Interviewer: The target is a response regulator from Saccharicrinis aurantiacus: MKKVLIVEDAMDSRVAMSKVLSKFNIEVLEAENGREAWDIIIKHHPHLILMDVHIPEIDGLDILKEMKAEWIETPVVMLSGDESTTIRESCFILGAKQFINKPIRANDLKNIVNEYI

The starting nanobody, numbered sequentially, is: QVQLVESGGGLVQPGGSLRLSCAASGFTFSTSAVGWYRQAPGKQRELVARFYEGDPPYYADSVKGRFTISGDNAKNTVYLQMNSLKPEDTAVYYCNAIELGSGSPISKNKYWGQGTQVTVSS

Predicted structure:
């Protein structure tokens, strides 16, 4: 079964995304901070990561950087509020596959799963 | 002082087997993810397998069913059993350890061995 990791510190947002993803034949993994996210990535090797740029402990850009340094090629879709063009560009330079402005919609999640799963 | 030492590489014919070992000193594997990477000349380093005690191991698709990673905490050692070797498996194999959990920044919680050569040729 394919695994999707959601990295989001806001519980309402994380639960909402998990509900939409539960309609697919996938295992949903959740992290609310960057330390949890990193440990899950290393232990469980998710097939897709949905990750907020700004998360506690270790921020999303640092996780992207360390995934690249460890040759971890799991596709990452970055989620962001009203972020600058600079942060968006940094995400892609560090290997993110997509960058989506929040709020993420159910149709966005469906399209992401269909593309990467 | 943390040190990872690989051993068990060598020259083998296609279809043959090798067992690589990664022995650690200066830290304990029980809280670390230990992986094997490989790098062929002119290619990027790639993750081959990763072991964390208590969890199912990870394998790259190119080695699934042929390679097996396992650990022995009593010897502080992780093994890579490589069966049905192909010329495409020729590479330097590196042991890597990543300490997990809270503490130091993730950029500083990792260690690499010096590598051991595996050559698959007739």

Designer: Every structure and binding effect here is predicted by computation rather than measured.

Interviewer: What happens with Asn96→Gly and Gly101→Ala in the nanobody's CDR3?

Designer: Computed binding goes down sharply. Originally, Asn96 grazes target Glu70, and the Gly101 backbone hydrogen-bonds to target Arg35. The variant has no reliable pose, so contacts cannot explain the loss.

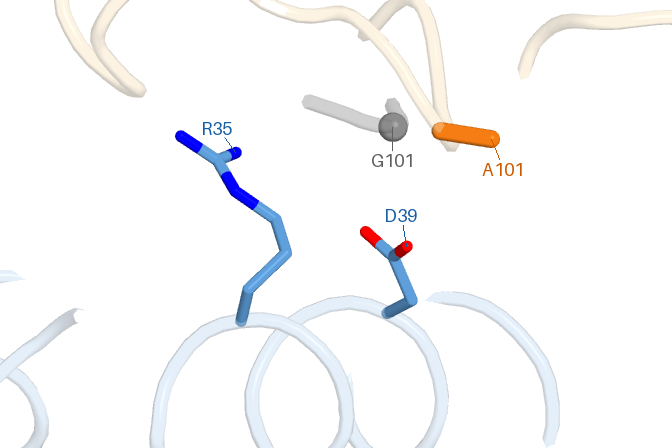
Gly101→Ala near target Arg35 and Asp39, with old side chains gray, new ones orange and target residues blue. Each close-up shows one of several predicted models, with close polar atoms joined by dashes; only those that persist from model to model count as bonds in the text.

Interviewer: Back on the starting design, what about Tyr52→Phe, Asp55→Val and Pro56→Glu in CDR2, plus Gly101→Tyr?

Designer: Computed binding goes up, making this the current lead. Tyr101 trades glycine's backbone bond for packing against target Asp39 and a hydrogen bond to target Lys43. Val55 rests on target Lys43 and His44, which aspartate only brushed. Phe52 keeps tyrosine's Lys43 contact, and position 56 stays unengaged. Fuller coverage of this helix probably helps, though no mutation is isolated.

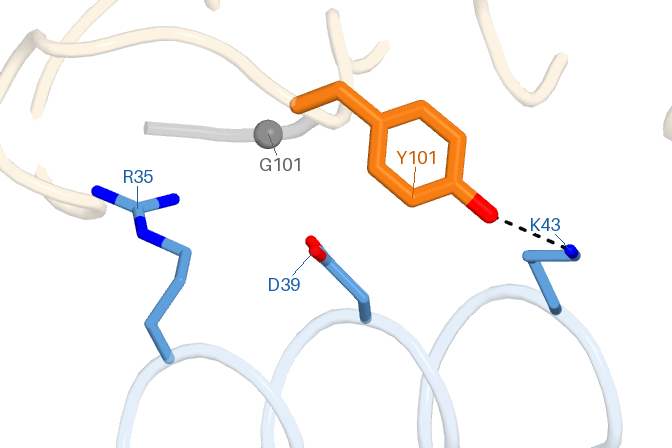
Gly101→Tyr with target Arg35, Asp39 and Lys43.

Interviewer: Next, Asn96→Asp, Ser102→Leu and Ser107→Ala, all in CDR3?

Designer: They send computed binding far down. Asp96 puts a negative charge beside target Glu70, suggesting repulsion. Positions 102 and 107 still only skim target Arg35 and Glu66, respectively.

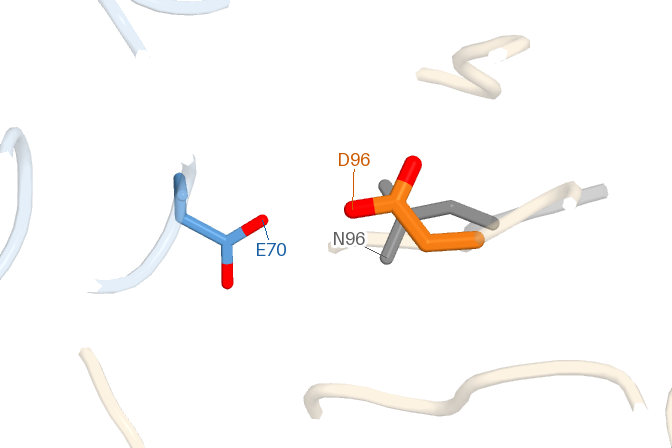
Asn96→Asp beside target Glu70.

Interviewer: And Phe52→Asn, Ile98→Phe and Leu100→Tyr?

Designer: Computed binding goes down steeply, with no dependable pose. In the current lead, Phe52 meets target Lys43, while CDR3's Ile98 and Leu100 both cover target Ile42. Bulky rings might crowd that patch.

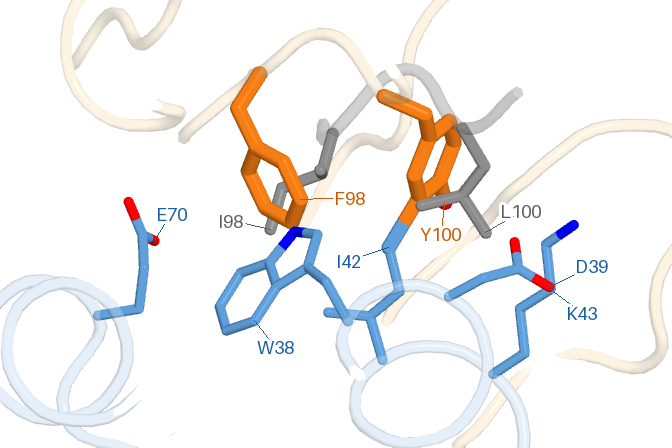
Ile98→Phe and Leu100→Tyr near target Trp38, Asp39, Ile42, Lys43 and Glu70.

Interviewer: How do Tyr58→Met, Tyr101→Ala and Ser102→Gly fare?

Designer: Computed binding goes down. CDR2's Met58 still lies against target His45, but Ala101 loses tyrosine's hold on target Asp39 and Lys43, a likely cost. Gly102 gives up only a faint contact.

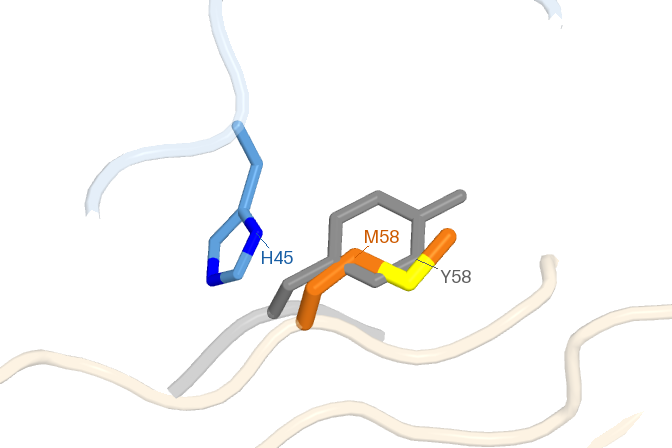
Tyr58→Met beside target His45.

Interviewer: What about Arg50→Leu, Asn96→Gly, Ser104→Thr and Ile106→Glu?

Designer: Down goes computed binding, by a lot, and the pose is uncertain. CDR2's Arg50 had covered target Ile42, and the Ser104 backbone had bonded to target Arg35. Ile106 had nestled against target Trp38, Ile58 and Glu66, a partly greasy, partly acidic site that glutamate probably suits poorly.

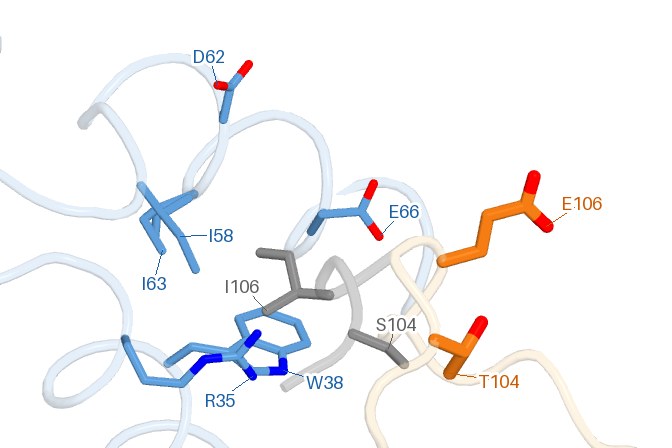
Ile106→Glu and Ser104→Thr overlaid on the earlier pose, near target Arg35, Trp38, Ile58 and Glu66.

Interviewer: Then Thr31→Ser in CDR1, with Tyr58→Asn, Tyr101→Gly and Ile106→Leu?

Designer: Computed binding goes down markedly. Asn58 and Leu106 keep their predecessors' partners, and position 31 has none. Gly101 makes a backbone bond to target Asp39, but neither it nor Val55 now holds target Lys43, which may explain the drop.

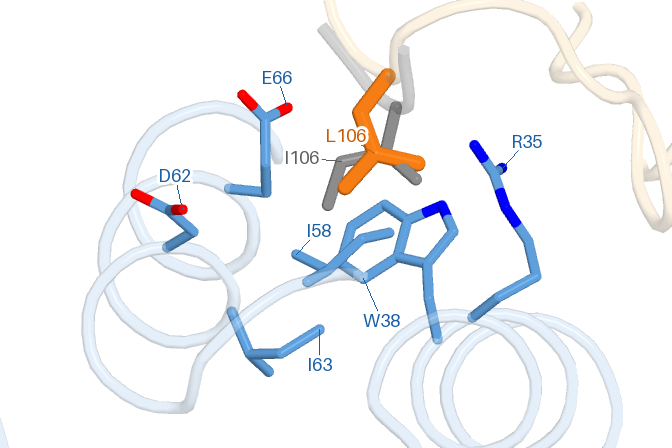
Ile106→Leu near target Trp38, Ile58 and Glu66.

Interviewer: Suppose Tyr101→Gly and Ile106→Leu come with Ala33→Val and Val55→Glu?

Designer: Again computed binding goes far down. CDR1's Val33 gains packing on target Ile42 and Lys43, and Glu55 keeps valine's contacts. However, Leu106 misses target Ile58, and the Tyr101 ring is gone, a plausible common cause with the previous step.

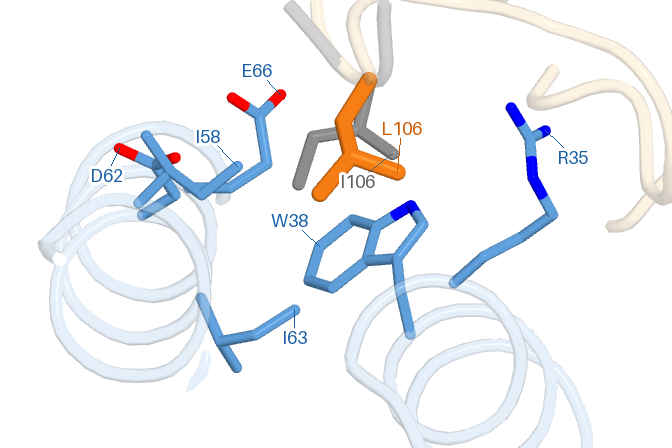
Ile106→Leu with target Trp38, Ile58 and Glu66.

Interviewer: What do Arg50→Phe and Ile98→Leu do?

Designer: They bring computed binding down heavily. Both original residues cover target Ile42, but the nanobody now sits differently, with Phe50 on target Val15 and Ala16 and Leu98 on target Asp12. One or both originals may help fix the pose.

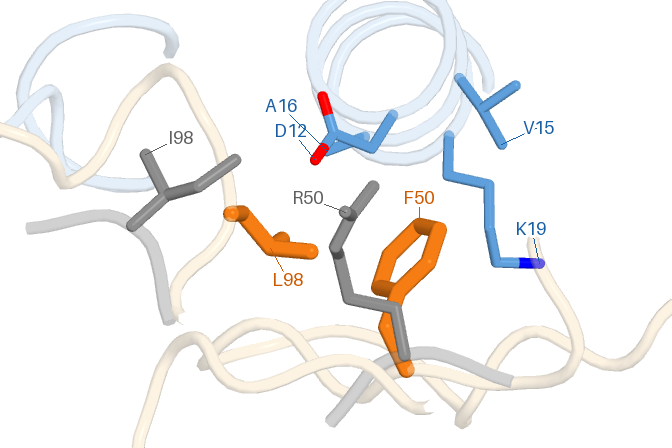
Arg50→Phe and Ile98→Leu near target Asp12, Val15, Ala16 and Lys19, with the old binder overlaid on the new pose.

Interviewer: And Phe29→Leu in CDR1, with Leu100→Ala?

Designer: Computed binding goes up, and both carry into the current lead. Position 29 stays off the target. Ala100 only grazes target Asp39, Ile42 and Lys43, where leucine packed, but other residues engage: Ala33 with target Ile42, Ile98 with target Trp38, and the Tyr101 backbone with Asp39. Framework Tyr37 loses its hydrogen bond to target Glu70. The smaller side chain may let its neighbors settle closer.

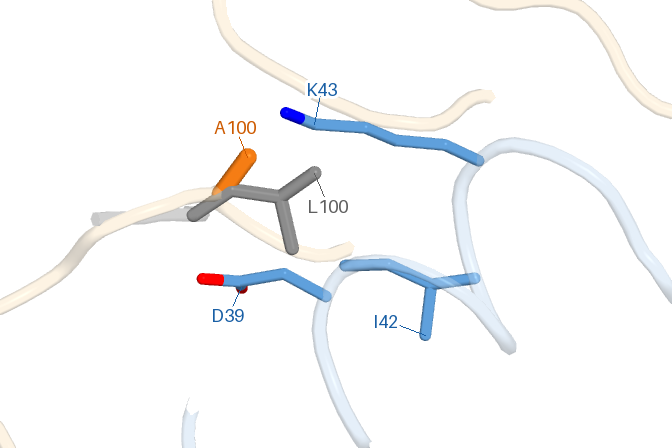
Leu100→Ala beside target Asp39, Ile42 and Lys43.

Interviewer: How about Tyr58→Trp, Glu99→Asp and Ser102→Leu?

Designer: Computed binding goes down substantially. Trp58 stays on target His45, Asp99 loses a light touch on target Ile42, and Leu102 finds no partner. Elsewhere, Gln44, Leu47 and Ile98 release target Trp71, His45 and Trp38, respectively, suggesting a disturbed fit.

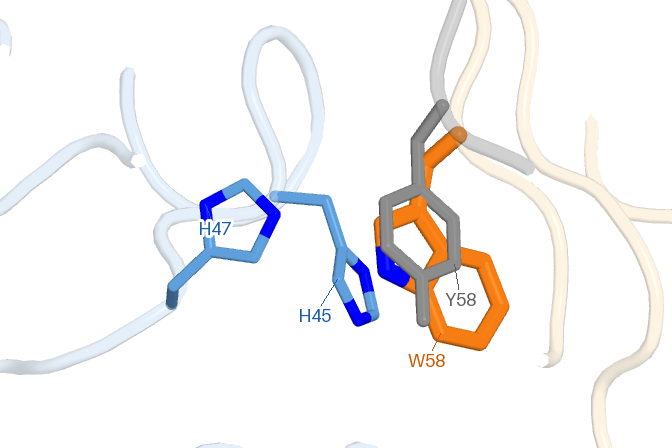
Tyr58→Trp near target His45 and His47.

Interviewer: What follows from Glu53→Asp in CDR2 and Ser104→Leu?

Designer: These take computed binding down. Position 53 remains unengaged, and Leu104 merely keeps serine's backbone bond to target Arg35. Gln44, Leu47 and Ile98 lose the same contacts as in the previous step, for no obvious reason.

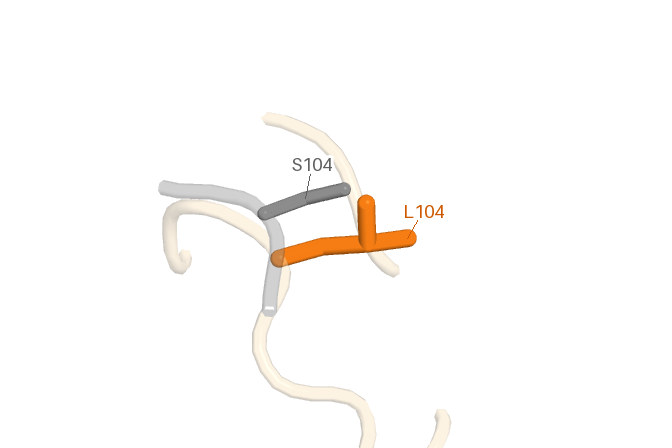
Ser104→Leu, with no target residue near enough to draw.

Interviewer: Next, Tyr58→Leu, Ile98→Gly, Tyr101→Phe and Ser102→Leu?

Designer: Computed binding goes a long way down, leaving no trustworthy pose. Glycine removes the side chain spanning target Trp38, Ile42 and Glu70, and phenylalanine lacks the hydroxyl that can bond to target Lys43. Either could matter.

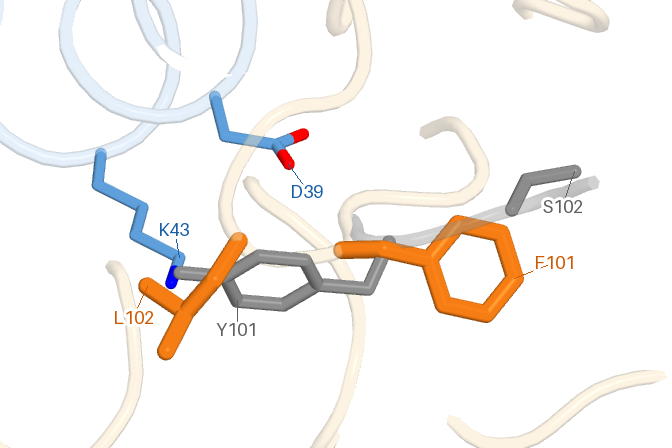
Tyr101→Phe and Ser102→Leu overlaid on the earlier pose, near target Asp39 and Lys43.

Interviewer: And Tyr58→His, Ala100→Leu, Ile106→Asn and Lys110→Tyr?

Designer: Computed binding goes down severely, and no clear pose emerges. CDR3's Lys110 had formed salt bridges with target Glu66 and Glu70, which tyrosine cannot do. Asn106 also removes a hydrophobic partner for target Trp38, so blame remains unassigned.

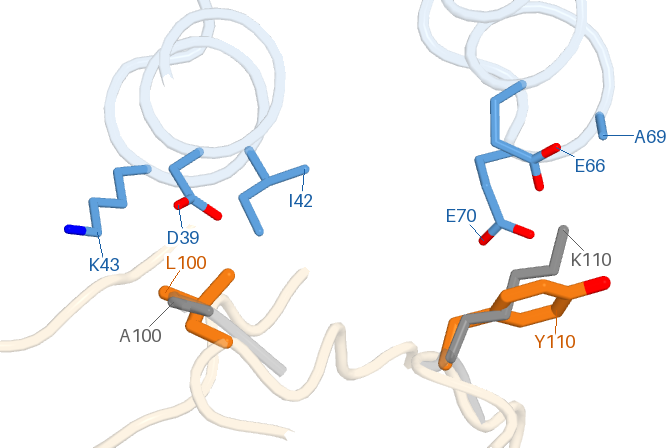
Lys110→Tyr and Ala100→Leu overlaid on the earlier pose, near target Ile42, Lys43, Glu66 and Glu70.

Interviewer: What about Phe52→Leu, Val55→Pro and Asn109→His?

Designer: With these, computed binding goes far down and placement is uncertain. Phe52 and Val55 had rested on target Lys43 and His44, while CDR3's Asn109 had no steady partner. Losing the ring or stiffening CDR2 with proline might spoil that fit.

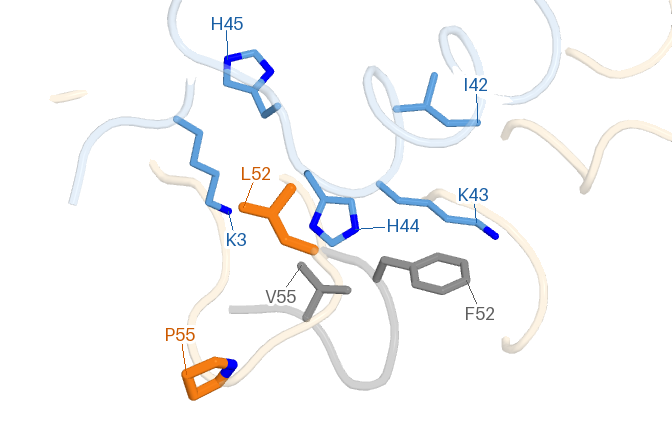
Phe52→Leu and Val55→Pro near target Lys43, His44 and His45.

Interviewer: Then Phe52→Tyr, Val55→Asp and Ile106→Leu?

Designer: Computed binding goes down strongly. Tyr52 and Leu106 preserve their predecessors' contacts, but Asp55 only brushes target His44, where valine packed. Gln44 and Ile98 also release target Trp71 and Trp38. These modest shifts only partly explain so large a fall.

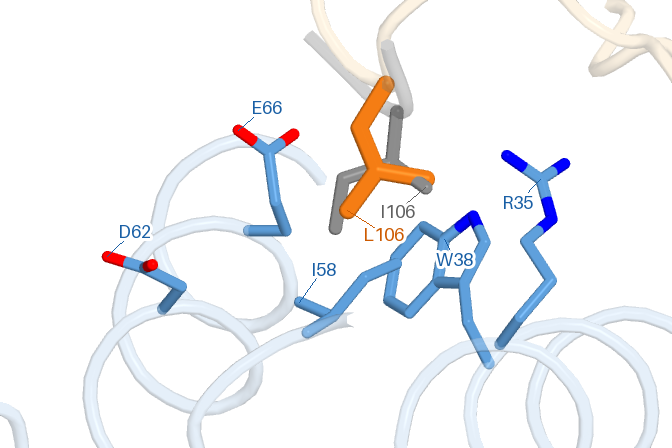
Ile106→Leu near target Trp38, Ile58 and Glu66.

Interviewer: How do Ser32→Tyr in CDR1, Ser104→Leu and Ile106→Ser fare?

Designer: Computed binding goes up, giving a new current lead. Ser106 leaves isoleucine's site, and Leu104, instead of bonding to target Arg35, takes over, packing against target Trp38, Ile58, Asp62 and Glu66. Pro105 joins it on Trp38 and Glu66. Position 32 stays unengaged, while Gln44 releases target Trp71 and Asn96 loses a hydrogen bond to target Glu70. Leu104 missed this site when Ile106 was present, so it probably needs the vacancy.

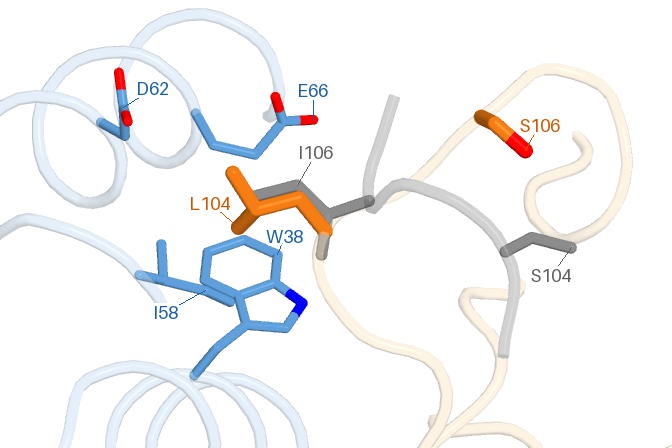
Ser104→Leu and Ile106→Ser near target Trp38, Ile58, Asp62 and Glu66, with the old binder overlaid on the new pose.

Interviewer: And Val55→Asp, Tyr101→Ser, Gly103→Ser and Leu104→Ser?

Designer: Computed binding goes down sharply. Asp55 keeps target His44, and position 103 stays peripheral. But Ser101 only grazes target Asp39, and Ser104 only grazes target Ile58. Serine seems too small for either role, and new packing by Pro105 on Ile58 and Lys108 on target Trp38 apparently cannot compensate.

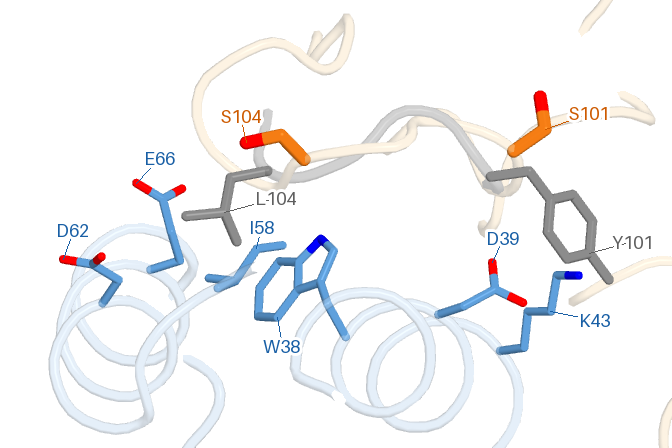
Tyr101→Ser and Leu104→Ser near target Trp38, Asp39, Lys43 and Ile58.

Interviewer: Which design comes out best?

Designer: The current lead, whose computed binding is far above the start's, with a confidently predicted interface. It carries Phe29→Leu, Ser32→Tyr, Tyr52→Phe, Asp55→Val, Pro56→Glu, Leu100→Ala, Gly101→Tyr, Ser104→Leu and Ile106→Ser.

Its sequence is: QVQLVESGGGLVQPGGSLRLSCAASGFTLSTYAVGWYRQAPGKQRELVARFFEGVEPYYADSVKGRFTISGDNAKNTVYLQMNSLKPEDTAVYYCNAIEAYSGLPSSKNKYWGQGTQVTVSS

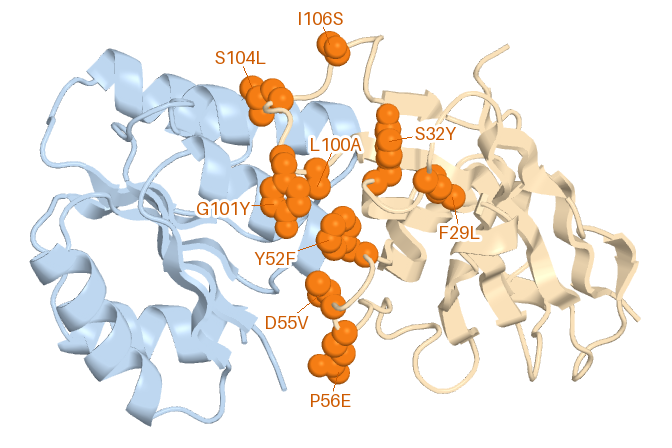
The final complex, with the target pale blue, the nanobody pale orange and changed side chains as orange spheres.

Interviewer: What does this target want from a binder?

Designer: The predictions favor tyrosine at nanobody position 101, packing and hydrogen-bonding at target Asp39 and Lys43, with a small neighbor at 100. They favor an aliphatic side chain against target Trp38 and Ile58, best supplied by Leu104 alongside Pro105 and Ser106, and positive Lys110 beside target Glu70.

The preferred design also keeps Ala33, Arg50 and Ile98 on target Ile42, and lays Phe52, Val55 and Tyr58 along target Lys43, His44 and His45. Its framework Tyr37, Arg45 and Trp112 cover target Trp71.

The predictions discourage negative charge near target Glu70, shrinking Tyr101, leaving the Trp38 patch without a hydrophobic partner, and replacing Arg50 or Ile98. Because mutations come in groups, each single-position preference remains an inference.